# Substitutions in a nanobody against a ParE-like toxin

Target, a type II toxin-antitoxin ParE-like toxin domain protein from Alicyclobacillaceae: MIPFFHRPPFERYIKKLVEKPLKNLFQEAVMDILTNPYCGQIKVGDLQGFWGYDIQYKGINYEIAYVIIENDDGSPQSVVFYMAGTRENFWNEIKRYLR

Starting nanobody: QLQLVESGGGLVQAGGSLRLSCTASGSFVNAGWFRQGPGKEREFVAVILFGGVFIYYVDSVKGRFTISRDNAKNTLYLQMNSLKSEDTAVYYCAAQSYSDSPTFYWGKGTRVTVSS

Here is the predicted structure of the unmutated complex.
Amino acid sequence: MIPFFHRPPFERYIKKLVEKPLKNLFQEAVMDILTNPYCGQIKVGDLQGFWGYDIQYKGINYEIAYVIIENDDGSPQSVVFYMAGTRENFWNEIKRYLR
Amino acid sequence: QLQLVESGGGLVQAGGSLRLSCTASGSFVNAGWFRQGPGKEREFVAVILFGGVFIYYVDSVKGRFTISRDNAKNTLYLQMNSLKSEDTAVYYCAAQSYSDSPTFYWGKGTRVTVSS
């Protein structure tokens, strides 16, 4: 388990999860990322530096957006959880948050 | 800065129980217990994340240890039951304040010795 931090939108989203099976999937996803941060999908272009982890539940795609901070040797130093969501505008919301 | 003070360590016979406490100087959002056995690297034992929403245990303590928090007292607990000799270690509390910093603050540790 590597060092990590999170931004307020991520905490707010996690606290609002009601359905226990979906909450368990998010709980597993957080541990997967903290065990191997490279298990997600790297983002490119305007979102360079971001990673996404997809969670499928009852036909809905949920995503966790996070950043990996690396040591000089390329090994992972820490993870920052930014946001979670379900909408096709999810990554546009992240861009607005960063601005 | 968040300051953490552990207590509750000691000598206990195998099969026994101990309750560790960690009092923080302020509120925290993410916290956990870590341990370092003789000649070993520090390993996570239990963590309680996002204000208590997610709780994780290392496999070797599942069903025996319980992490909890008391937000009113800024205190983190570890209830350790059915203790084994391999649980012998210095136990450290670590916590992260409500800030944008990725920094975890650490206590100085409390020693737990489990005799057979």

The target site has a helical part (Phe10, Glu11, Ile14, Lys15, Lys23, Phe26, Gln27, Val30, Met31) and a strand part (Phe4, Phe5, His6, Phe81), with Met1 and Pro3 in a loop. Numbering runs sequentially along each chain and follows no antibody scheme.

All structures and binding outcomes here are computed, and none has been checked by experiment. Each step makes substitutions in the parent, meaning the best binder so far, and is compared with it.

## 1. Tyr56 to Thr, Ser101 to Arg

Tyr56 rests against target Gln27 and Met31 and hydrogen-bonds to the Gln27 backbone, while Ser101 grazes target Phe5. What follows when both are replaced?

Prediction: Computed binding goes down sharply. Thr56 keeps only Met31, and Arg101 finds no steady partner. Threonine is probably too short to reach Gln27.

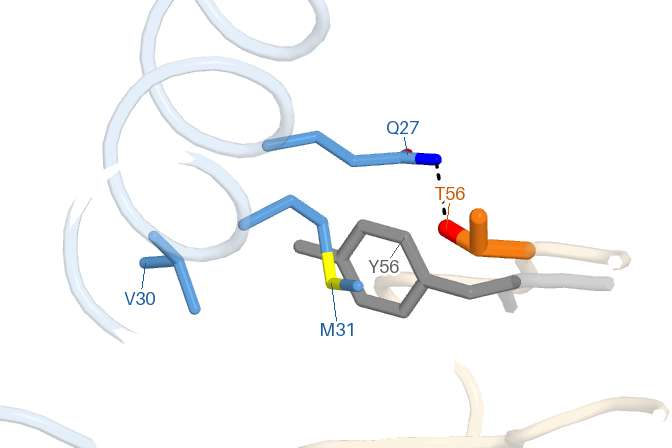
Tyr56 to Thr beside target Gln27, Val30 and Met31, with the old side chain gray, the new one orange and target residues blue. Dashes in these pictures mark polar contacts in a single prediction; a bond that most other predictions lack is treated as absent in the text.

## 2. Phe54 to His, Ser101 to Trp

Phe54 sits among target Ile14, Lys23, Phe26, Gln27 and Val30, and Ser101 skims target Phe5. How do the new rings fare?

Prediction: They are predicted to weaken binding greatly, and the binder cannot be placed reliably. Histidine may be too polar for this largely hydrophobic patch, though the bulky tryptophan could contribute.

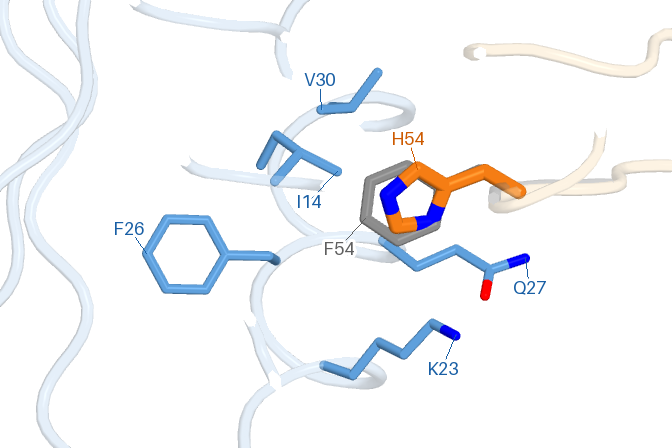
Phe54 to His, overlaid on the parent's pose, among target Ile14, Phe26 and Val30.

## 3. Phe54 to Ile, Gln96 to Asn

Phe54 lies against the target helices, while Gln96 hydrogen-bonds to the target Phe4 backbone and contacts Phe5. What do smaller side chains do?

Prediction: Computed binding drops steeply. Ile54 misses target Lys23 and Phe26, and binder Tyr56 loses its hold on Gln27. Asn96 keeps the hydrogen bond, so a poorer fit at position 54 is the likelier cause.

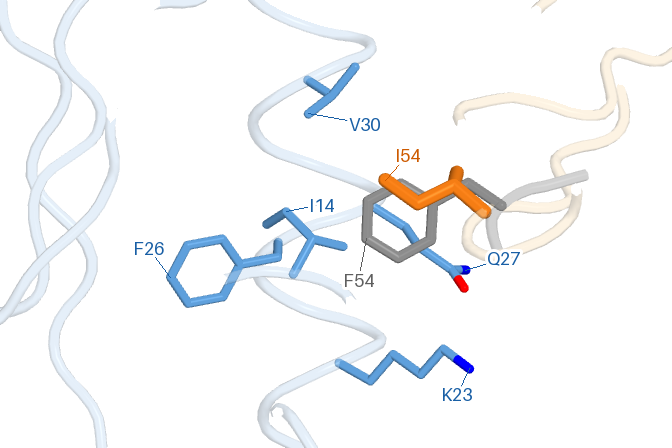
Phe54 to Ile among target Ile14, Lys23, Phe26, Gln27 and Val30.

## 4. Asp100 to Ser, Phe104 to Trp

Asp100 forms a salt bridge with target Arg7, and Phe104 leans on target Phe4. What comes of removing the charge and enlarging the ring?

Prediction: Computed binding goes up, and this variant becomes the parent. The salt bridge is gone, but Trp104 both contacts Phe4 and hydrogen-bonds to its backbone, and binder Tyr98 bonds to target Glu11. The indole NH, a donor that phenylalanine lacks, plausibly helps.

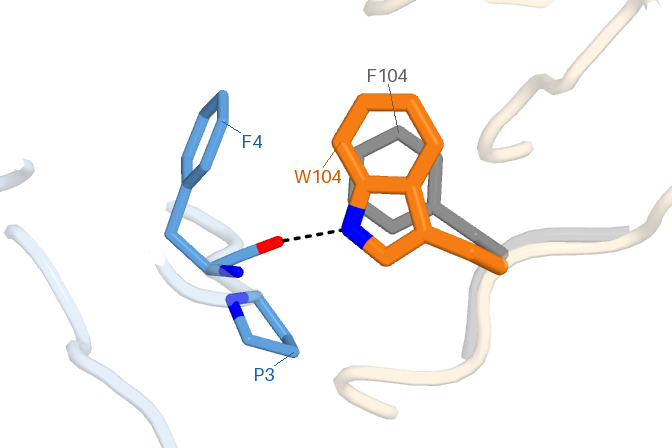
Phe104 to Trp beside target Pro3 and Phe4.

## 5. Leu49 to Ala, Ser100 to Gly

Leu49 contacts target Phe4, while Ser100 only brushes target Phe5 and Arg7. What does trimming both do?

Prediction: The pair is predicted to strengthen binding and is carried forward. Ala49 still meets Phe4, now joined by binder Val47, and binder Tyr56 adds target Met1 and Val30, although the Tyr98 hydrogen bond disappears. Less bulk may let the surfaces settle closer.

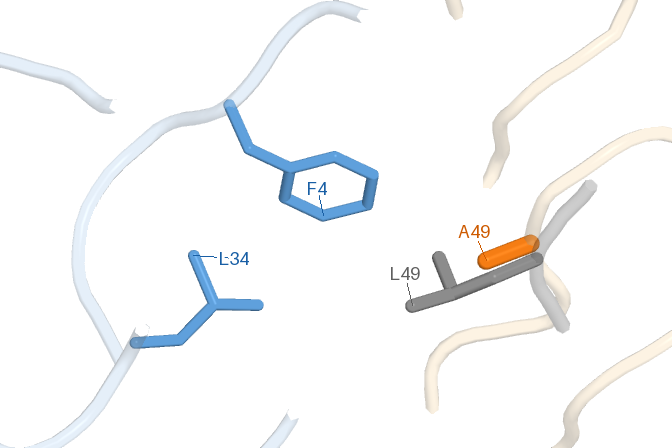
Leu49 to Ala near target Phe4 and Leu34.

## 6. Gly100 to Tyr, Trp104 to Phe

Gly100 grazes target Phe5, and Trp104 holds target Phe4 by packing and a hydrogen bond. How does binding respond to the replacements?

Prediction: Computed binding goes down. Phe104 makes only faint contact with Phe4, and Tyr100 scarcely reaches target Arg7. This supports a role for the indole, without isolating it.

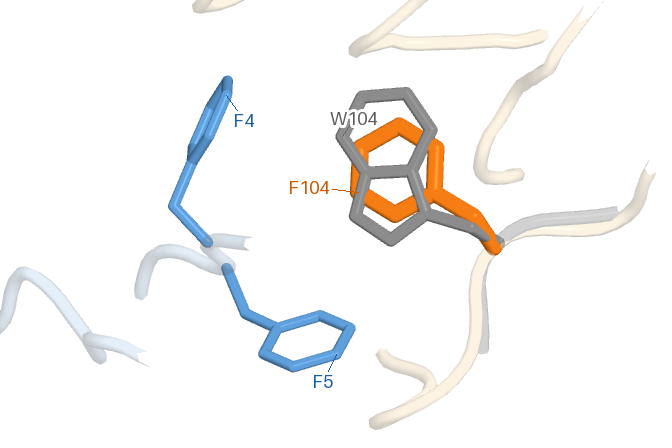
Trp104 to Phe beside target Phe4 and Phe5.

## 7. Val29 to Tyr, Phe50 to Tyr

Val29 touches target His6, and Phe50 nestles among target Phe4, His6, Phe10, Ile14, Val30 and Phe81. What happens with tyrosine at both positions?

Prediction: There is a large fall in computed binding. Tyr29 meets target Phe5 and bonds to the His6 backbone, but Tyr50 merely skims His6 and Glu11. Its hydroxyl is probably costly to bury in the hydrophobic pocket.

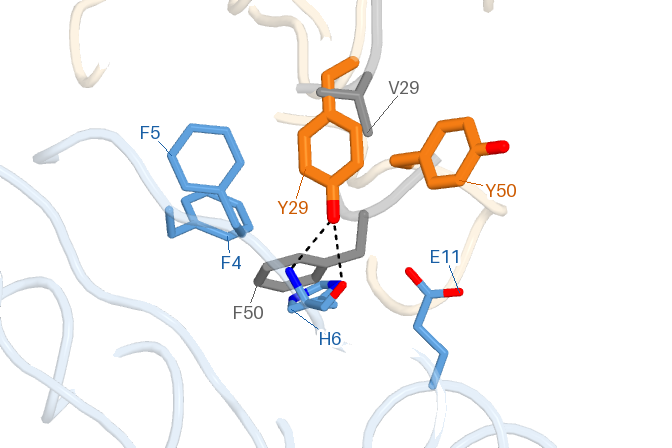
Phe50 to Tyr and Val29 to Tyr near target Phe4, Phe5, His6 and Glu11, with the parent overlaid on the new pose.

## 8. Ala49 to Asp, Ser101 to Asn

Ala49 lies against target Phe4, and Ser101 brushes target Phe5. What is the effect of an acid and an amide here?

Prediction: Binding is predicted to weaken markedly. The binder shifts, Asp49 meets target His6 instead, Phe50 loses Phe4, and Asn101 has no lasting contact. A carboxylate likely suits the nonpolar Phe4 ring poorly.

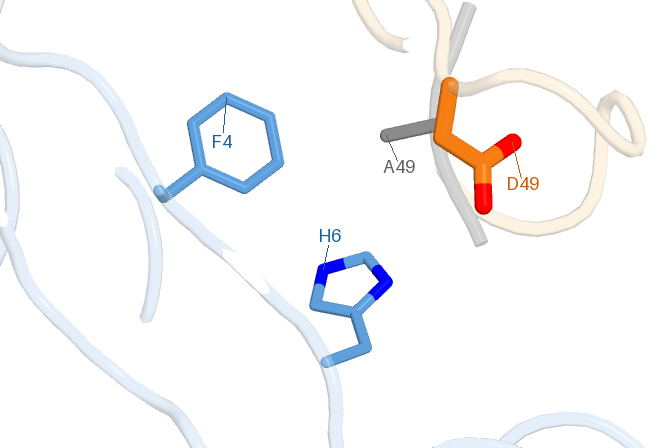
Ala49 to Asp near target Phe4 and His6.

## 9. Val29 to His, Ser101 to Asp

Val29 rests on target His6, while Ser101 hardly reaches target Phe5. Which way do more polar residues move binding?

Prediction: Computed binding goes up, giving a new parent. His29 hydrogen-bonds to target Glu11 and binder Ser99 to His6, while binder Asn30 gives up its His6 bond. Asp101 still only grazes Phe5, so pairing histidine with the acidic Glu11 seems the likelier source of the gain.

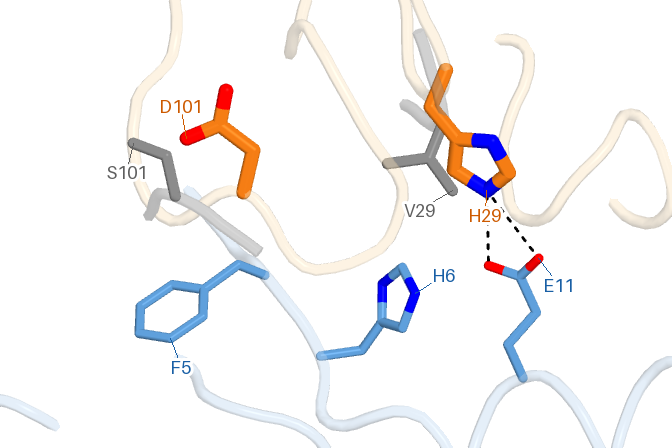
Val29 to His and Ser101 to Asp near target Phe5, His6 and Glu11.

## 10. Phe54 to Ile, Gly100 to Ser

In this parent, Phe54 contacts target Ile14, Phe26, Gln27 and Val30, and the Gly100 backbone hydrogen-bonds to target His6. How does the pair fare?

Prediction: Computed binding falls a long way, and no dependable arrangement emerges. Isoleucine also accompanies the loss in step 3, suggesting that its branched shape fits poorly between the helices.

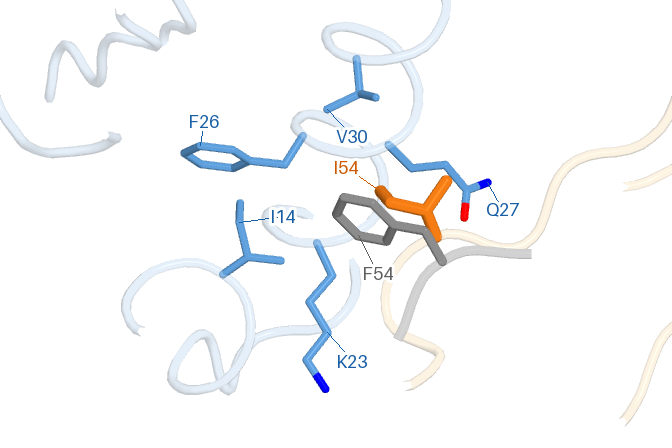
Phe54 to Ile with target Ile14, Phe26, Gln27 and Val30.

## 11. Gly51 to Ser, Val53 to Tyr

Gly51 lightly touches target Glu11 and Lys15, while Val53 lies against target Ile14, Lys15 and Lys23. What does added bulk do?

Prediction: It is predicted to weaken binding severely. Tyr53 bonds to Lys23 but leaves Ile14, Ser51 has no stable partner, and the binder shifts, separating His29 from Glu11. This turn may lack room for the larger residues or need glycine's flexibility.

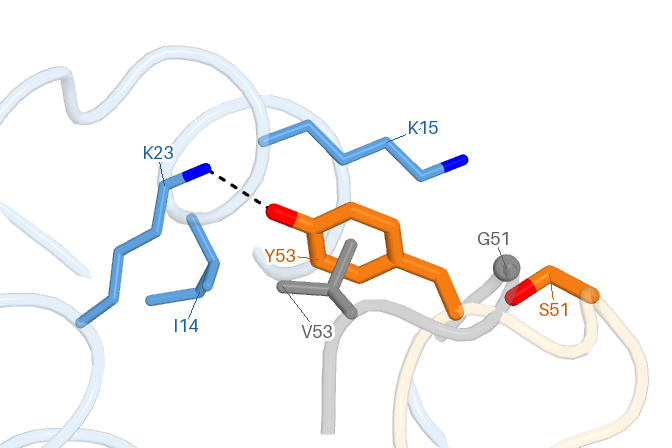
Val53 to Tyr and Gly51 to Ser near target Ile14, Lys15 and Lys23.

## 12. Tyr56 to Lys, Trp104 to Tyr

Tyr56 spans target Met1, Gln27, Val30 and Met31, and Trp104 covers target Phe4. Each also bonds to the target backbone. What follows from exchanging them?

Prediction: Computed binding goes far down, leaving the binder's placement uncertain. Lysine lacks a flat ring and tyrosine positions its donor differently from tryptophan, so both attachments may suffer.

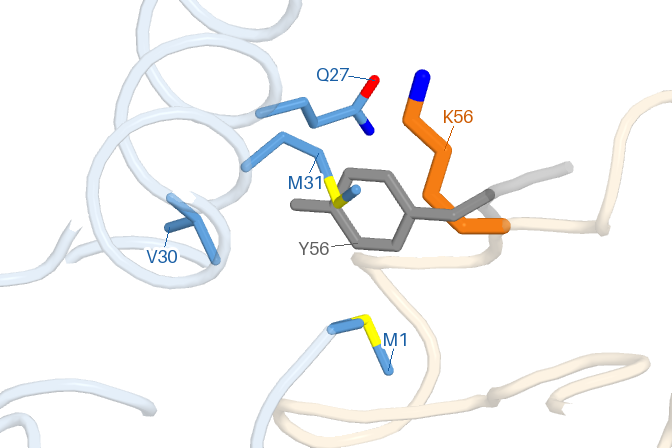
Tyr56 to Lys beside target Met1, Gln27, Val30 and Met31.

## 13. His29 to Tyr, Phe54 to Thr

His29 bonds to target Glu11, and Phe54 fills the space by target Ile14 and Phe26. What if the first grows and the second shrinks?

Prediction: The pair is predicted to weaken binding greatly, with no trustworthy complex to inspect. Small, polar threonine probably leaves the hydrophobic patch unfilled, and tyrosine may disturb the Glu11 pairing.

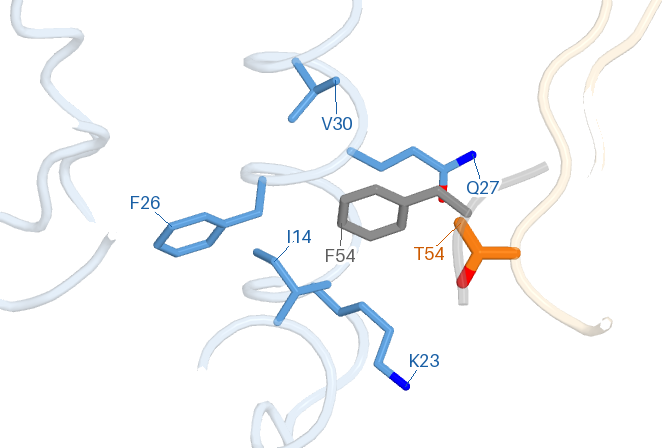
Phe54 to Thr, overlaid on the parent's pose, among target Ile14, Phe26 and Val30.

## 14. Phe50 to Asp, Gly100 to Ile

Phe50 contacts target Phe4, His6, Phe10 and Glu11, while Gly100 bonds through its backbone to His6. How does binding change?

Prediction: Computed binding goes down heavily, and the binder finds no convincing position. Aspartate would put a negative charge among aromatic rings and near Glu11, a likely penalty. Isoleucine may also restrict its loop.

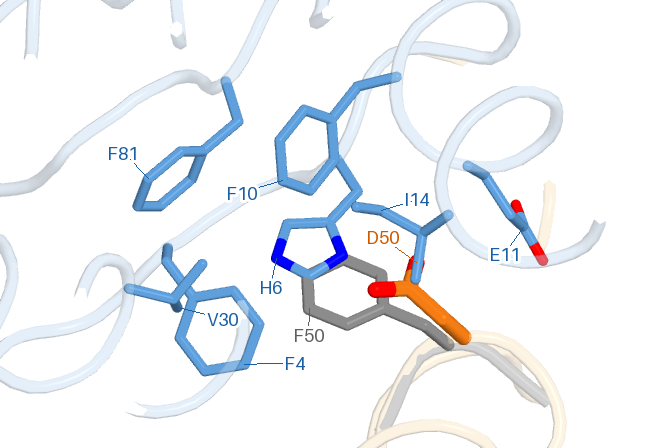
Phe50 to Asp among target Phe4, His6, Phe10, Glu11 and Phe81.

## 15. Val53 to Gln, Phe54 to Met

Val53 meets target Ile14, Lys15 and Lys23, and Phe54 meets target Ile14, Phe26, Gln27 and Val30. What do flexible side chains do here?

Prediction: Computed binding is essentially unchanged, and the parent stays. Gln53 retains Ile14 and Lys15 and hydrogen-bonds to Lys23, while Met54 keeps all its partners except Val30. Long, nonpolar methionine apparently mimics much of the ring, though Gln53 may offset some loss.

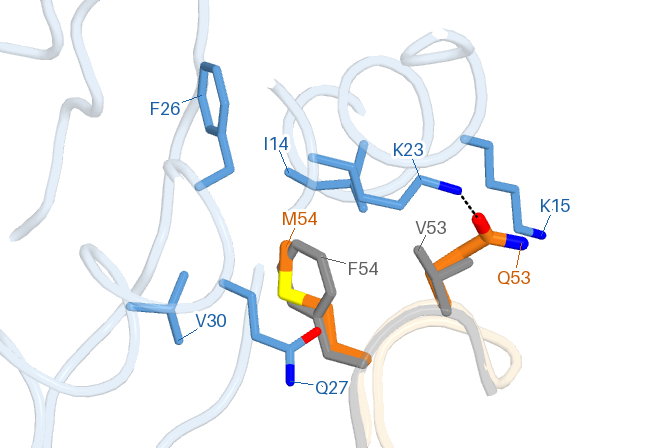
Phe54 to Met and Val53 to Gln among target Ile14, Lys15, Lys23 and Phe26.

## 16. Phe54 to Gln, Gly100 to Tyr

Phe54 occupies the patch around target Ile14 and Phe26, and Gly100 bonds to target His6. What results from an amide and a ring in their places?

Prediction: A steep decline in computed binding follows, without a well-defined complex. Glutamine is close to methionine in size, so its polarity may be the problem, although Tyr100 could also crowd the target strand.

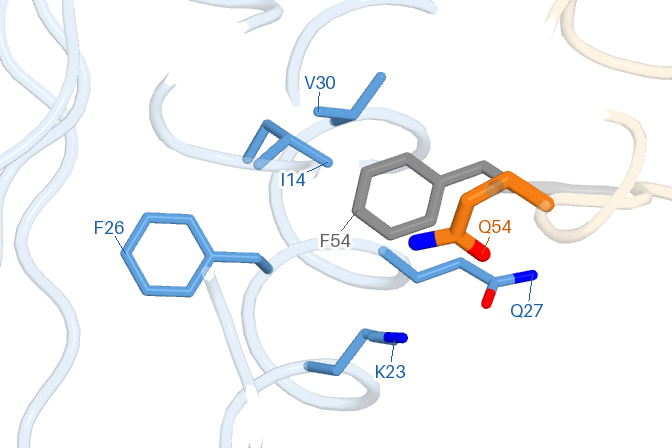
Phe54 to Gln, overlaid on the parent's pose, among target Ile14, Phe26 and Gln27.

## 17. Val53 to Phe, Phe54 to Gly

Val53 and Phe54 share target Ile14, with Phe54 also reaching Phe26, Gln27 and Val30. What happens when the ring moves one position earlier?

Prediction: The move is predicted to weaken binding sharply. Phe53 contacts Ile14 and Gln27 and makes a backbone bond to the latter, but binder Ile55 loses its own, and Gly54 only skims Gln27. The relocated ring seems unable to reach Phe26 and Val30.

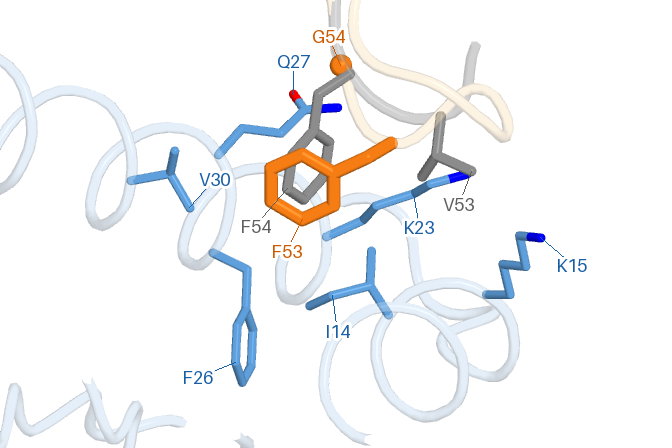
Val53 to Phe and Phe54 to Gly among target Ile14, Phe26, Gln27 and Val30.

## 18. Asn30 to Gln, Gln96 to Leu

Asn30 brushes target Phe4 and His6, and Gln96 hydrogen-bonds to the Phe4 backbone. How do a longer amide and a nonpolar residue compare?

Prediction: Computed binding goes down. Gln30 contacts Phe4 and bonds to His6, while Leu96 rests on target Phe5. Losing the Gln96 bond, along with binder Ser99's bond to His6, may outweigh the added packing.

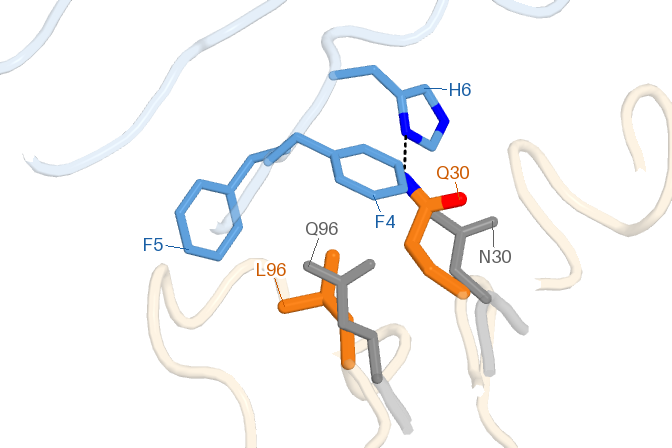
Asn30 to Gln and Gln96 to Leu beside target Phe4, Phe5 and His6.

## The resulting design

The best design overall comes from step 9: QLQLVESGGGLVQAGGSLRLSCTASGSFHNAGWFRQGPGKEREFVAVIAFGGVFIYYVDSVKGRFTISRDNAKNTLYLQMNSLKSEDTAVYYCAAQSYSGDPTWYWGKGTRVTVSS

It carries Val29 to His, Leu49 to Ala, Asp100 to Gly (by way of Ser), Ser101 to Asp and Phe104 to Trp. Its computed binding is far above that of the start, and its interface is predicted with confidence.

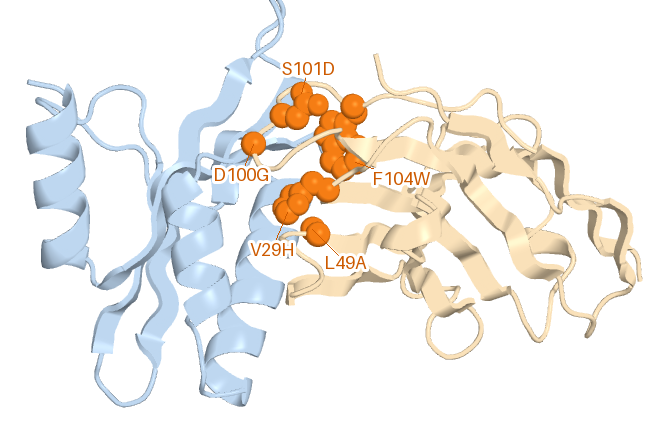
The final complex, with the target pale blue, the binder pale orange and side chains that differ from the start as orange spheres.

## What this target wants from a binder

Because the substitutions come in pairs, individual roles are inferred. The predictions favor a hydrophobic core of binder Phe50, against target Phe4 and Phe10, and binder Phe54, against target Ile14, Phe26 and Val30. Val53 flanks it, and Gln53 with Met54 is a comparable alternative. Binder Tyr56 extends the core toward target Met31 while bonding to the Gln27 backbone.

Along the target strand, the predictions favor side chains that hydrogen-bond to the Phe4 backbone, as Trp104 and Gln96 do, together with small residues at binder positions 49 and 100. His29 supplies a polar partner for target Glu11, whereas the salt bridge to target Arg7 appears dispensable.

The predictions disfavor charge at binder positions 49, 50 and 56, a hydroxyl on the ring at 50, polar, tiny or beta-branched residues at 54, a short side chain at 56, and added bulk at 51 and 53 together or at 100.